Biochemist: The target is a DUF3168 domain-containing protein from Alphaproteobacteria.

Target sequence: MRELSGDATSVLLRALGRRLGAAEWRIENLASDEWASVTFTGARHAVTLILGGADAAANADRFLDGLEAAEFRLRGHILADIALVQREDGMESVRLRIEALTVEES

Starting nanobody, numbered sequentially: QVQLQESGGGLVQAGGSLRLSCAASGRDFRVLLMGWYRQAPGKERELVATILDDALFTYADSVRGRFTIARDNAKNTVYLQMNSLNPEDTAVYYCNAIIRDFVTGRVNNYWGQGTQVTVSS

A model of the two together, with the target as the first chain:
């Protein structure tokens, strides 16, 4: 598949999926709100991930390690900020609330 | 107004195969992610498989190696090929999609009505 400039939500989800690798994961909730200024167009994203399986906690640790400094390839967009907002550990799951800010490359 | 419709369920003997399909229909939307979940009587709904845009997919451990998820973006359709079925796979199978609705500008989860898969021994 050829990567072209596309929807910010799609490219963000793809980048997060690559970082999660072989982990069992799913999206519990996702909201993306577009914003624009005189200079920039972008989006704010709130993503709730559920990591499952016996290795959920270890996979969450790996995903979060270095997350805020990680270099994400978002074709057509720049990741301006990404942060863990909340983590909740269950018996065989981990819930992660992530917030991200993307800016369109023009 | 976006709707998901599953098809392909039914009764099958143990060791057999089924292929489920789920199509998203409506106006002014984009499917971002699709997946399959299942729910057996008296149990909670559980993940079976998800697929992102073509290249990234995940499977529950209980179906790895037996089930294959695939997606046709031109048709907004996801497929689940289920091989080597056993009675423990008996459940209602639900299609799930994360969809951007361009009318509202929002991204939400959408669920199908479900299709019954029954595996006899």
């Amino acid at each position: 598949m050829r990567e072209l400039s596309g929807d910010a939500t799609s490219v963000l989800l793809r980048a997060l999926g690559r970082r999660l690798g072989a982990a069992e994961w799913r999206i519990e909730n996702l909201a993306s709100d577009e914003w624009a200024s005189v200079t920039f167009t972008g989006a704010r994203h709130a993503v709730t991930l559920i990591l499952g399986g016996a290795d959920a906690a270890a996979n969450a640790d790996r995903f979060l390690d270095g997350l805020e400094a990680a270099e994400f390839r978002l074709r057509g967009h720049i990741l301006a900020d990404i942060a863990l907002v909340q983590r909740e550990d269950g018996m065989e799951s981990v819930r992660l609330r992530i917030e991200a800010l993307t800016v369109e490359e023009s | 107004q976006v709707q998901l419709q599953e098809s392909g369920g039914g009764l099958v003997q143990a060791g057999g195969s089924l292929r489920l399909s789920c199509a998203a229909s409506g106006r002014d939307f984009r499917v971002l992610l699709m997946g399959w979940y299942r729910q057996a009587p008296g149990k909670e709904r559980e993940l079976v498989a998800t697929i992102l845009d073509d290249a990234l997919f995940t499977y529950a451990d209980s179906v790895r190696g037996r089930f294959t998820i695939a997606r046709d973006n031109a048709k907004n359709t996801v497929y689940l090929q289920m091989n080597s079925l056993n009675p423990e796979d008996t459940a209602v199978y639900y299609c799930n999609a994360i969809i951007r609705d361009f009318v509202t500008g929002r991204v939400n989860n959408y669920w199908g009505q479900g299709t019954q898969v029954t595996v006899s021994s």

Structural biologist: Every structure here, and every gain, loss or tie, is a computational estimate rather than a measurement.

Biochemist: The first round is L32N in the binder's CDR1, where leucine rests against target T9 and L13. What happens?

Structural biologist: It ranks lower than the starting design, which remains the reference. The model cannot place the variant confidently, perhaps because a polar amide suits this partly hydrophobic helix face poorly.

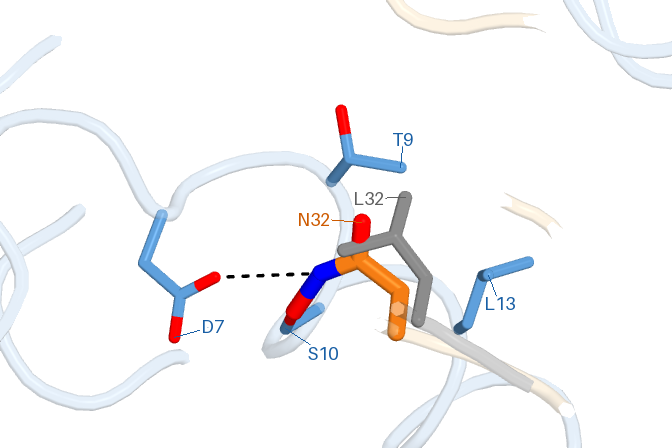
L32N near target T9 and L13, with the old side chain gray, the new one orange and target residues blue. Only one of the repeated predictions is pictured each time, with dashes for its possible hydrogen bonds; the discussion ignores those that don't recur across predictions.

Biochemist: What about R100Y in CDR3? The arginine forms a salt bridge with target D7 and a hydrogen bond to T9.

Structural biologist: That is predicted to be beneficial and becomes the reference. Tyrosine lies against target R2 and G6 and hydrogen-bonds to the R2 backbone. Binder L32 also gains target S10, and binder F102 gains target E3. Broader packing along the helix may compensate for the lost salt bridge.

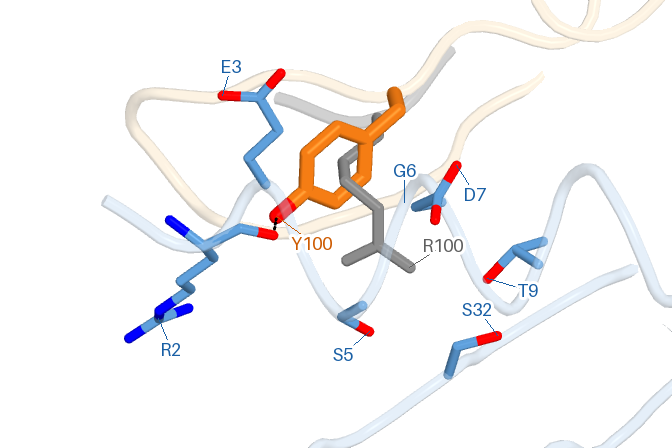
R100Y with target R2, G6, D7 and T9.

Biochemist: Next is V107I, at a CDR3 valine touching target L30.

Structural biologist: This is computed to be strongly favorable and is carried forward. Isoleucine reaches both target L30 and A31, so its extra carbon probably covers the hydrophobic strand better. Binder L33 gains target I27, although the binder loses contacts to target L13 and the E28 backbone, and its D61 nears the similarly charged target E24.

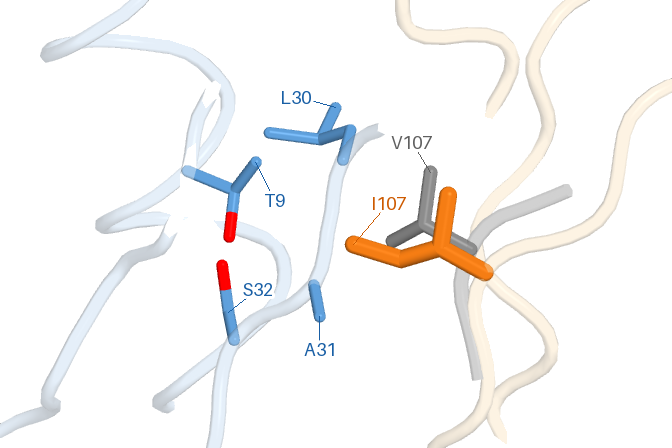
V107I beside target L30 and A31.

Biochemist: And L33F+D53N? Binder L33 contacts target W25 and I27, while D53 in CDR2 pairs with target R14.

Structural biologist: The pair ranks far lower, with no reliable binding geometry. The ring could crowd the strand, or neutralizing the aspartate could cost a useful salt bridge; this round cannot separate them.

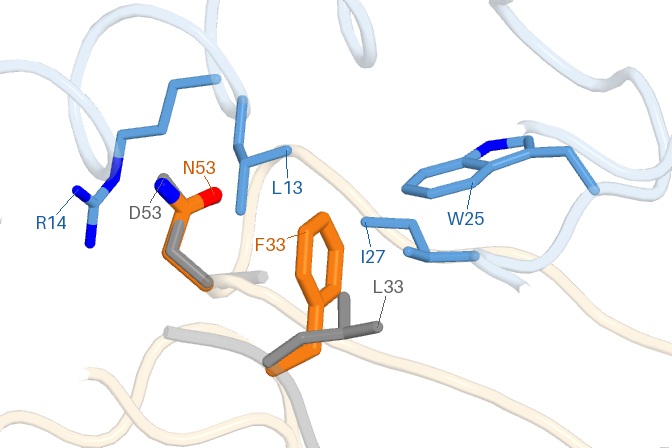
L33F+D53N overlaid on the reference pose, with target R14, W25 and I27.

Biochemist: R30S changes a CDR1 arginine that forms salt bridges with target E3 and D7. How does it fare?

Structural biologist: It is predicted to be neutral, so the reference stands. Serine makes no persistent target contact, suggesting those salt bridges add little net benefit.

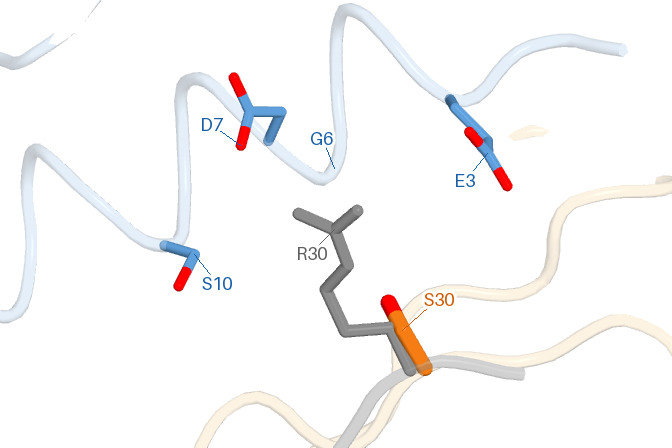
R30S near target E3 and D7.

Biochemist: Then T58H in CDR2, where threonine hydrogen-bonds to the target A23 backbone and leans on W25.

Structural biologist: The variant is much less likely to bind, by the model, and its placement is uncertain. An imidazole may be too bulky so near the target backbone, and it cannot reproduce the hydroxyl's geometry.

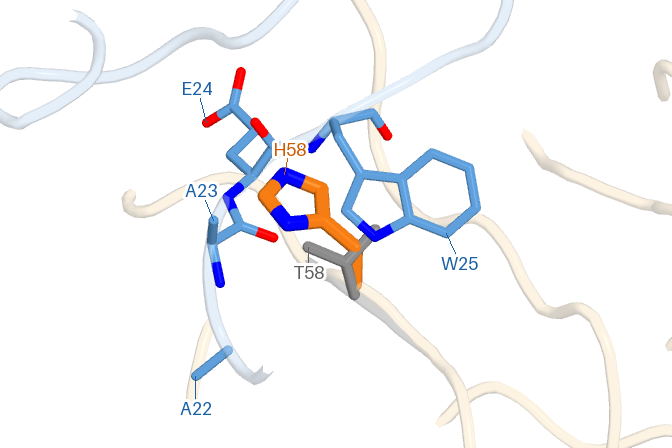
T58H overlaid on the reference pose, with target A23 and W25.

Biochemist: What of Y100F+I107L? The binder's tyrosine sits against target S5 and G6, and its isoleucine against target L30 and A31.

Structural biologist: Together they are computed to be strongly unfavorable, and no dependable pose emerges. Both look conservative, but the missing hydroxyl, the shifted branch point or both could matter.

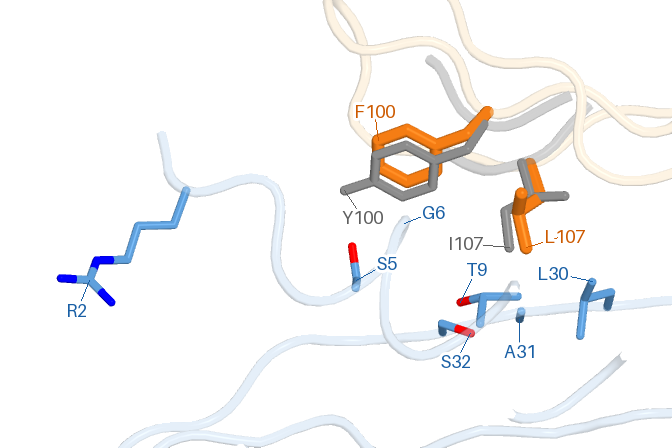
Y100F+I107L with target S5, G6, L30 and A31.

Biochemist: F102Y adds a hydroxyl to a CDR3 ring that touches target E3. Any effect?

Structural biologist: It ranks about level and is not kept. Tyrosine retains that contact, while binder L33 loses target W25. The hydroxyl apparently offers nothing extra.

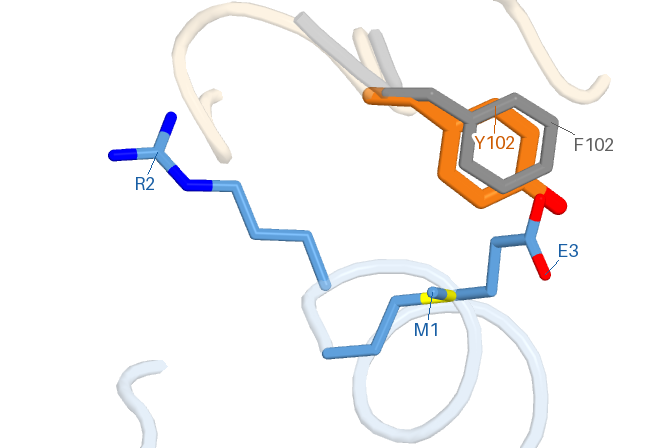
F102Y beside target E3.

Biochemist: Now F57M, at a CDR2 phenylalanine that only grazes target G21.

Structural biologist: It is predicted to be severely deleterious. Methionine grazes the same glycine, and binder L33 loses target W25, but that loss also accompanies the neutral F102Y. The contacts do not explain this result.

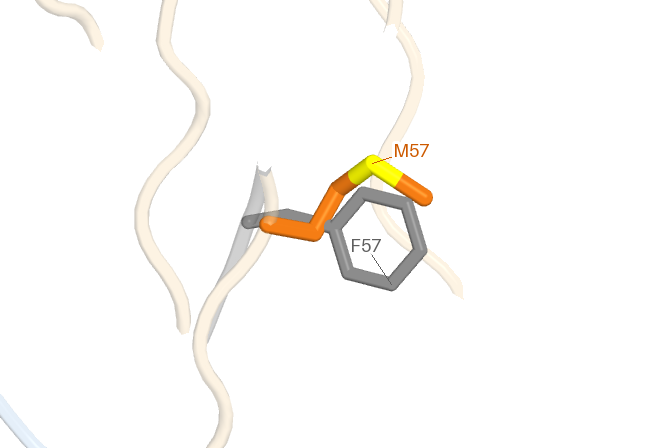
F57M, with no target residue close enough to be drawn.

Biochemist: How about G105Y, where the CDR3 glycine just brushes target S32?

Structural biologist: The ranking hardly moves, and glycine stays. Tyrosine settles against target R2, so there seems to be room for a ring but little reward.

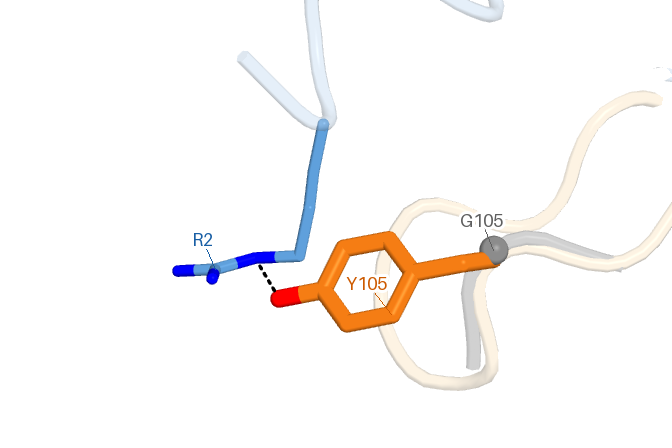
G105Y near target R2.

Biochemist: I107R puts a charge where the binder's isoleucine meets target L30 and A31. What does the model say?

Structural biologist: It ranks far below the reference, without a trustworthy pose. A long, charged side chain is probably a poor match for that nonpolar patch.

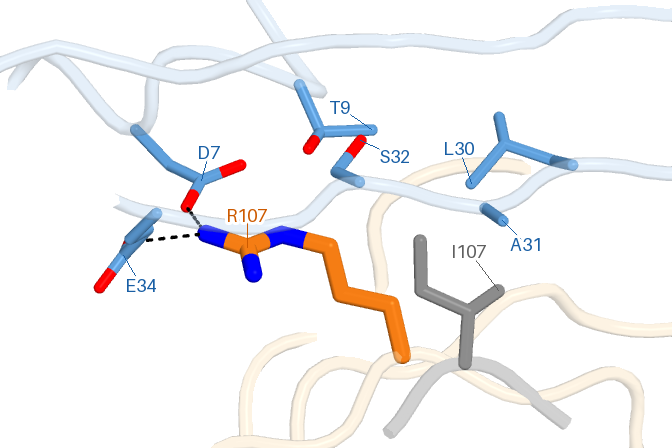
I107R with target L30, A31 and S32.

Biochemist: Y100R restores the binder's original arginine, replacing the ring against target S5 and G6.

Structural biologist: The reversion is predicted to be neutral, and tyrosine stays. Arginine hydrogen-bonds to target T9, and binder N109 regains the target E28 backbone, while binder L32 and F102 lose target S10 and E3. With I107 present, these arrangements seem comparable, so tyrosine's earlier advantage may depend on context.

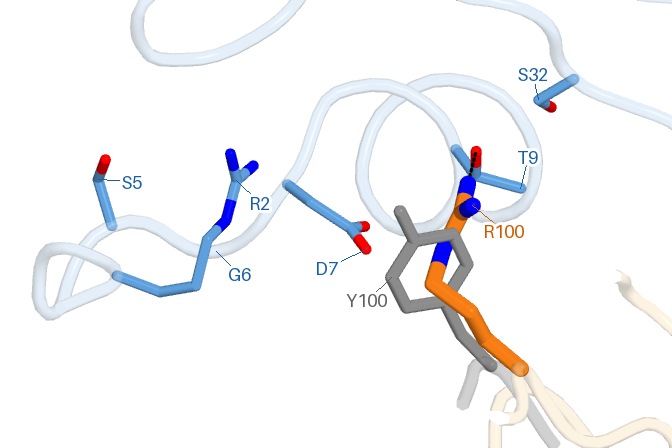
Y100R with target S5, G6 and T9.

Biochemist: And I98P, at a CDR3 isoleucine resting on target I27?

Structural biologist: That is computed to be highly unfavorable, leaving the complex poorly defined. Proline offers less hydrophobic reach and lacks a backbone NH, so it may both weaken packing and distort the loop's base.

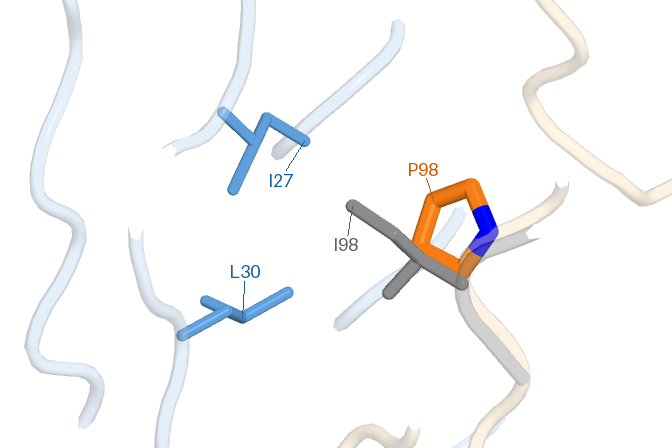
I98P near target I27 and L30.

Biochemist: T58S removes a methyl from the binder threonine that contacts the target's A23 backbone and W25. What follows?

Structural biologist: It ranks higher and becomes the reference. Serine still lies against target W25 and hydrogen-bonds to the backbones of both A23 and W25. Binder T50 gains target W25, and binder L56 gains target G17. The smaller residue may let CDR2 sit closer, consistent with histidine's poor showing.

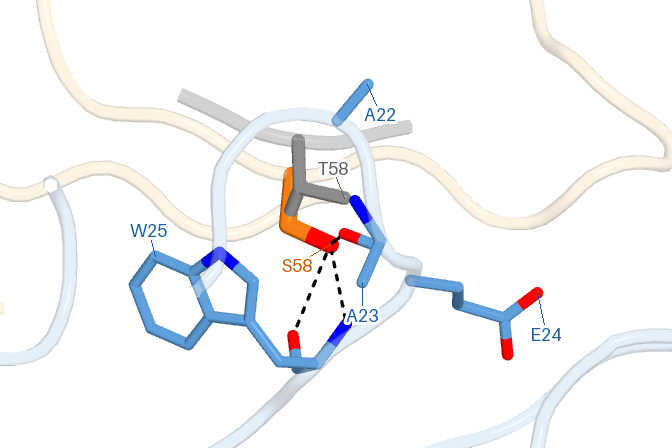
T58S beside target A23 and W25.

Biochemist: Next, D28G+L33V in CDR1. The aspartate has no lasting target contact, and the leucine lies against target W25 and I27.

Structural biologist: The combination is predicted to be beneficial and is kept. Glycine makes no stable contact either, and valine only skims target L13 and I27. Binder T50 gains target R26, while binder R30 loses a hydrogen bond to the target G6 backbone. Less bulk or a more flexible loop might help, but neither mutation can be credited alone.

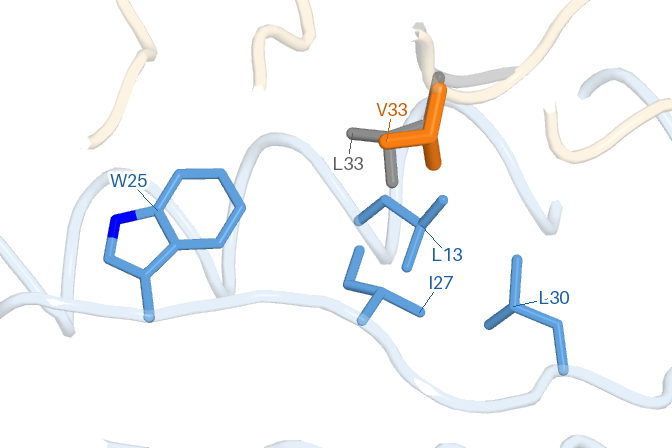
L33V with target L13, W25 and I27.

Biochemist: What about F57A+F102L? Binder F57 now lightly touches target W25, and F102 sits against target E3.

Structural biologist: This variant is more likely to bind, by the model, and takes over as the reference. Both replacements retain those contacts. Binder D53 gains a hydrogen bond to target S10, and binder D54 meets target R14 as binder L56 leaves it. CDR2 may be settling differently against the helix, though which mutation helps is unresolved.

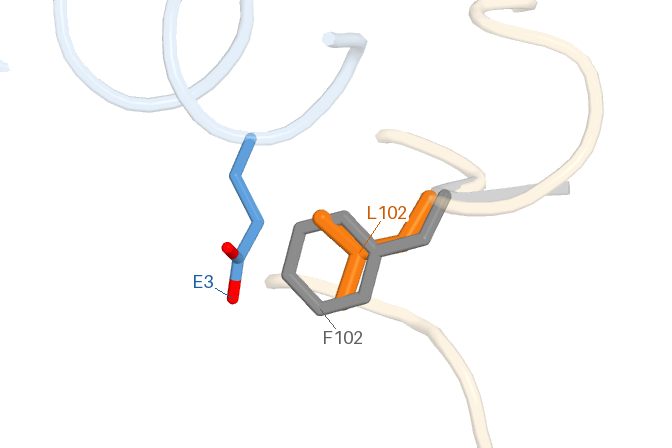
F102L beside target E3.

Biochemist: Then L32Y+L52S. Binder L32 contacts target T9 and S10, and L52 in CDR2 contacts target L13 and W25.

Structural biologist: It ranks much lower, and the model finds no convincing pose. Tyrosine may crowd the helix, while serine may leave hydrophobic surface uncovered. Either could be responsible.

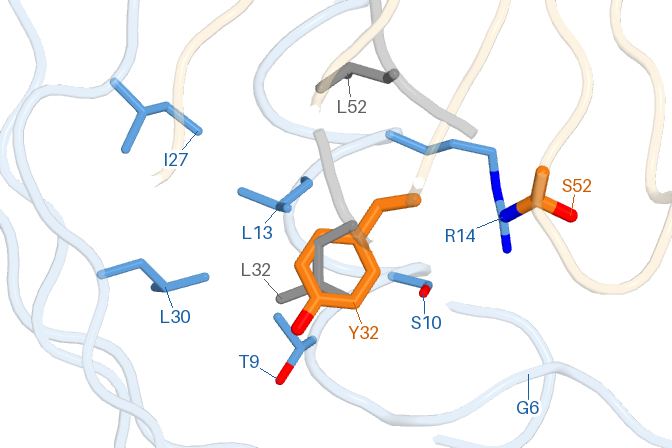
L32Y+L52S with target T9, S10 and L13.

Biochemist: And L56T, where the CDR2 leucine lies against target G17 and R18?

Structural biologist: It is predicted to be neutral, so leucine stays. Threonine keeps only the G17 contact, suggesting that packing against target R18 is dispensable.

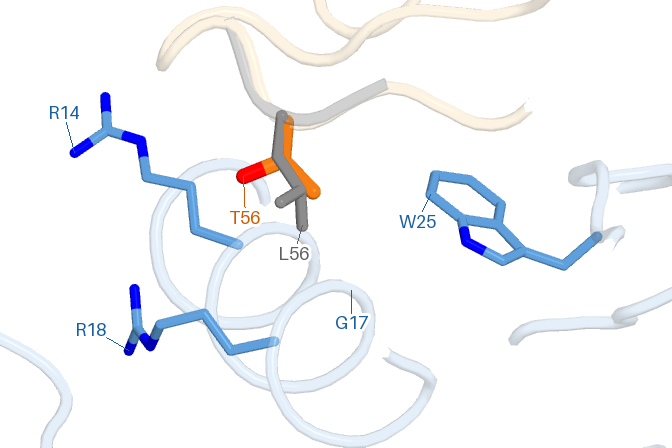
L56T near target G17 and R18.

Biochemist: Which design ranks highest overall?

Structural biologist: The one carrying D28G+L33V+F57A+T58S+R100Y+F102L+V107I. It ranks far above the start, with a confidently predicted interface.

Final sequence: QVQLQESGGGLVQAGGSLRLSCAASGRGFRVLVMGWYRQAPGKERELVATILDDALASYADSVRGRFTIARDNAKNTVYLQMNSLNPEDTAVYYCNAIIYDLVTGRINNYWGQGTQVTVSS

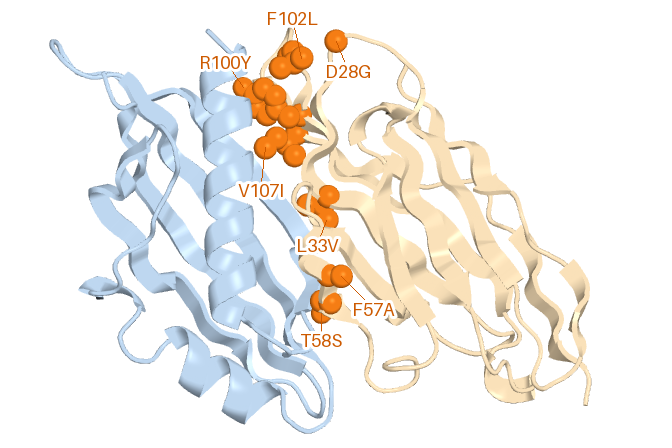
The final complex, with the target pale blue, the binder pale orange and side chains that differ from the start as orange spheres.

Biochemist: So what does this target want from a binder?

Structural biologist: The predictions favor well-fitted hydrophobic side chains across its helix and neighboring strands. Isoleucine at binder 107 against target L30 and A31 gives the clearest gain. Binder I98 covers target I27 and L30, and binder L32 meets target T9 and S10. Binder L52 spans target L13 and W25, although it is never changed alone.

At binder 58, a small hydroxyl is favored, with serine reaching the target's A23 and W25 backbones. Binder D53 and D54 complement target R14 and R18 in the final model, though their individual value is untested. Binder 100 accepts tyrosine or arginine, and positions 30, 56, 102 and 105 tolerate the substitutions tried. Smaller residues at 33 and 57 are favored, but only as parts of paired mutations.

The predictions argue against asparagine at binder 32, methionine at 57, histidine at 58, proline at 98 and arginine at 107, and against the pairs L33F+D53N, Y100F+I107L and L32Y+L52S.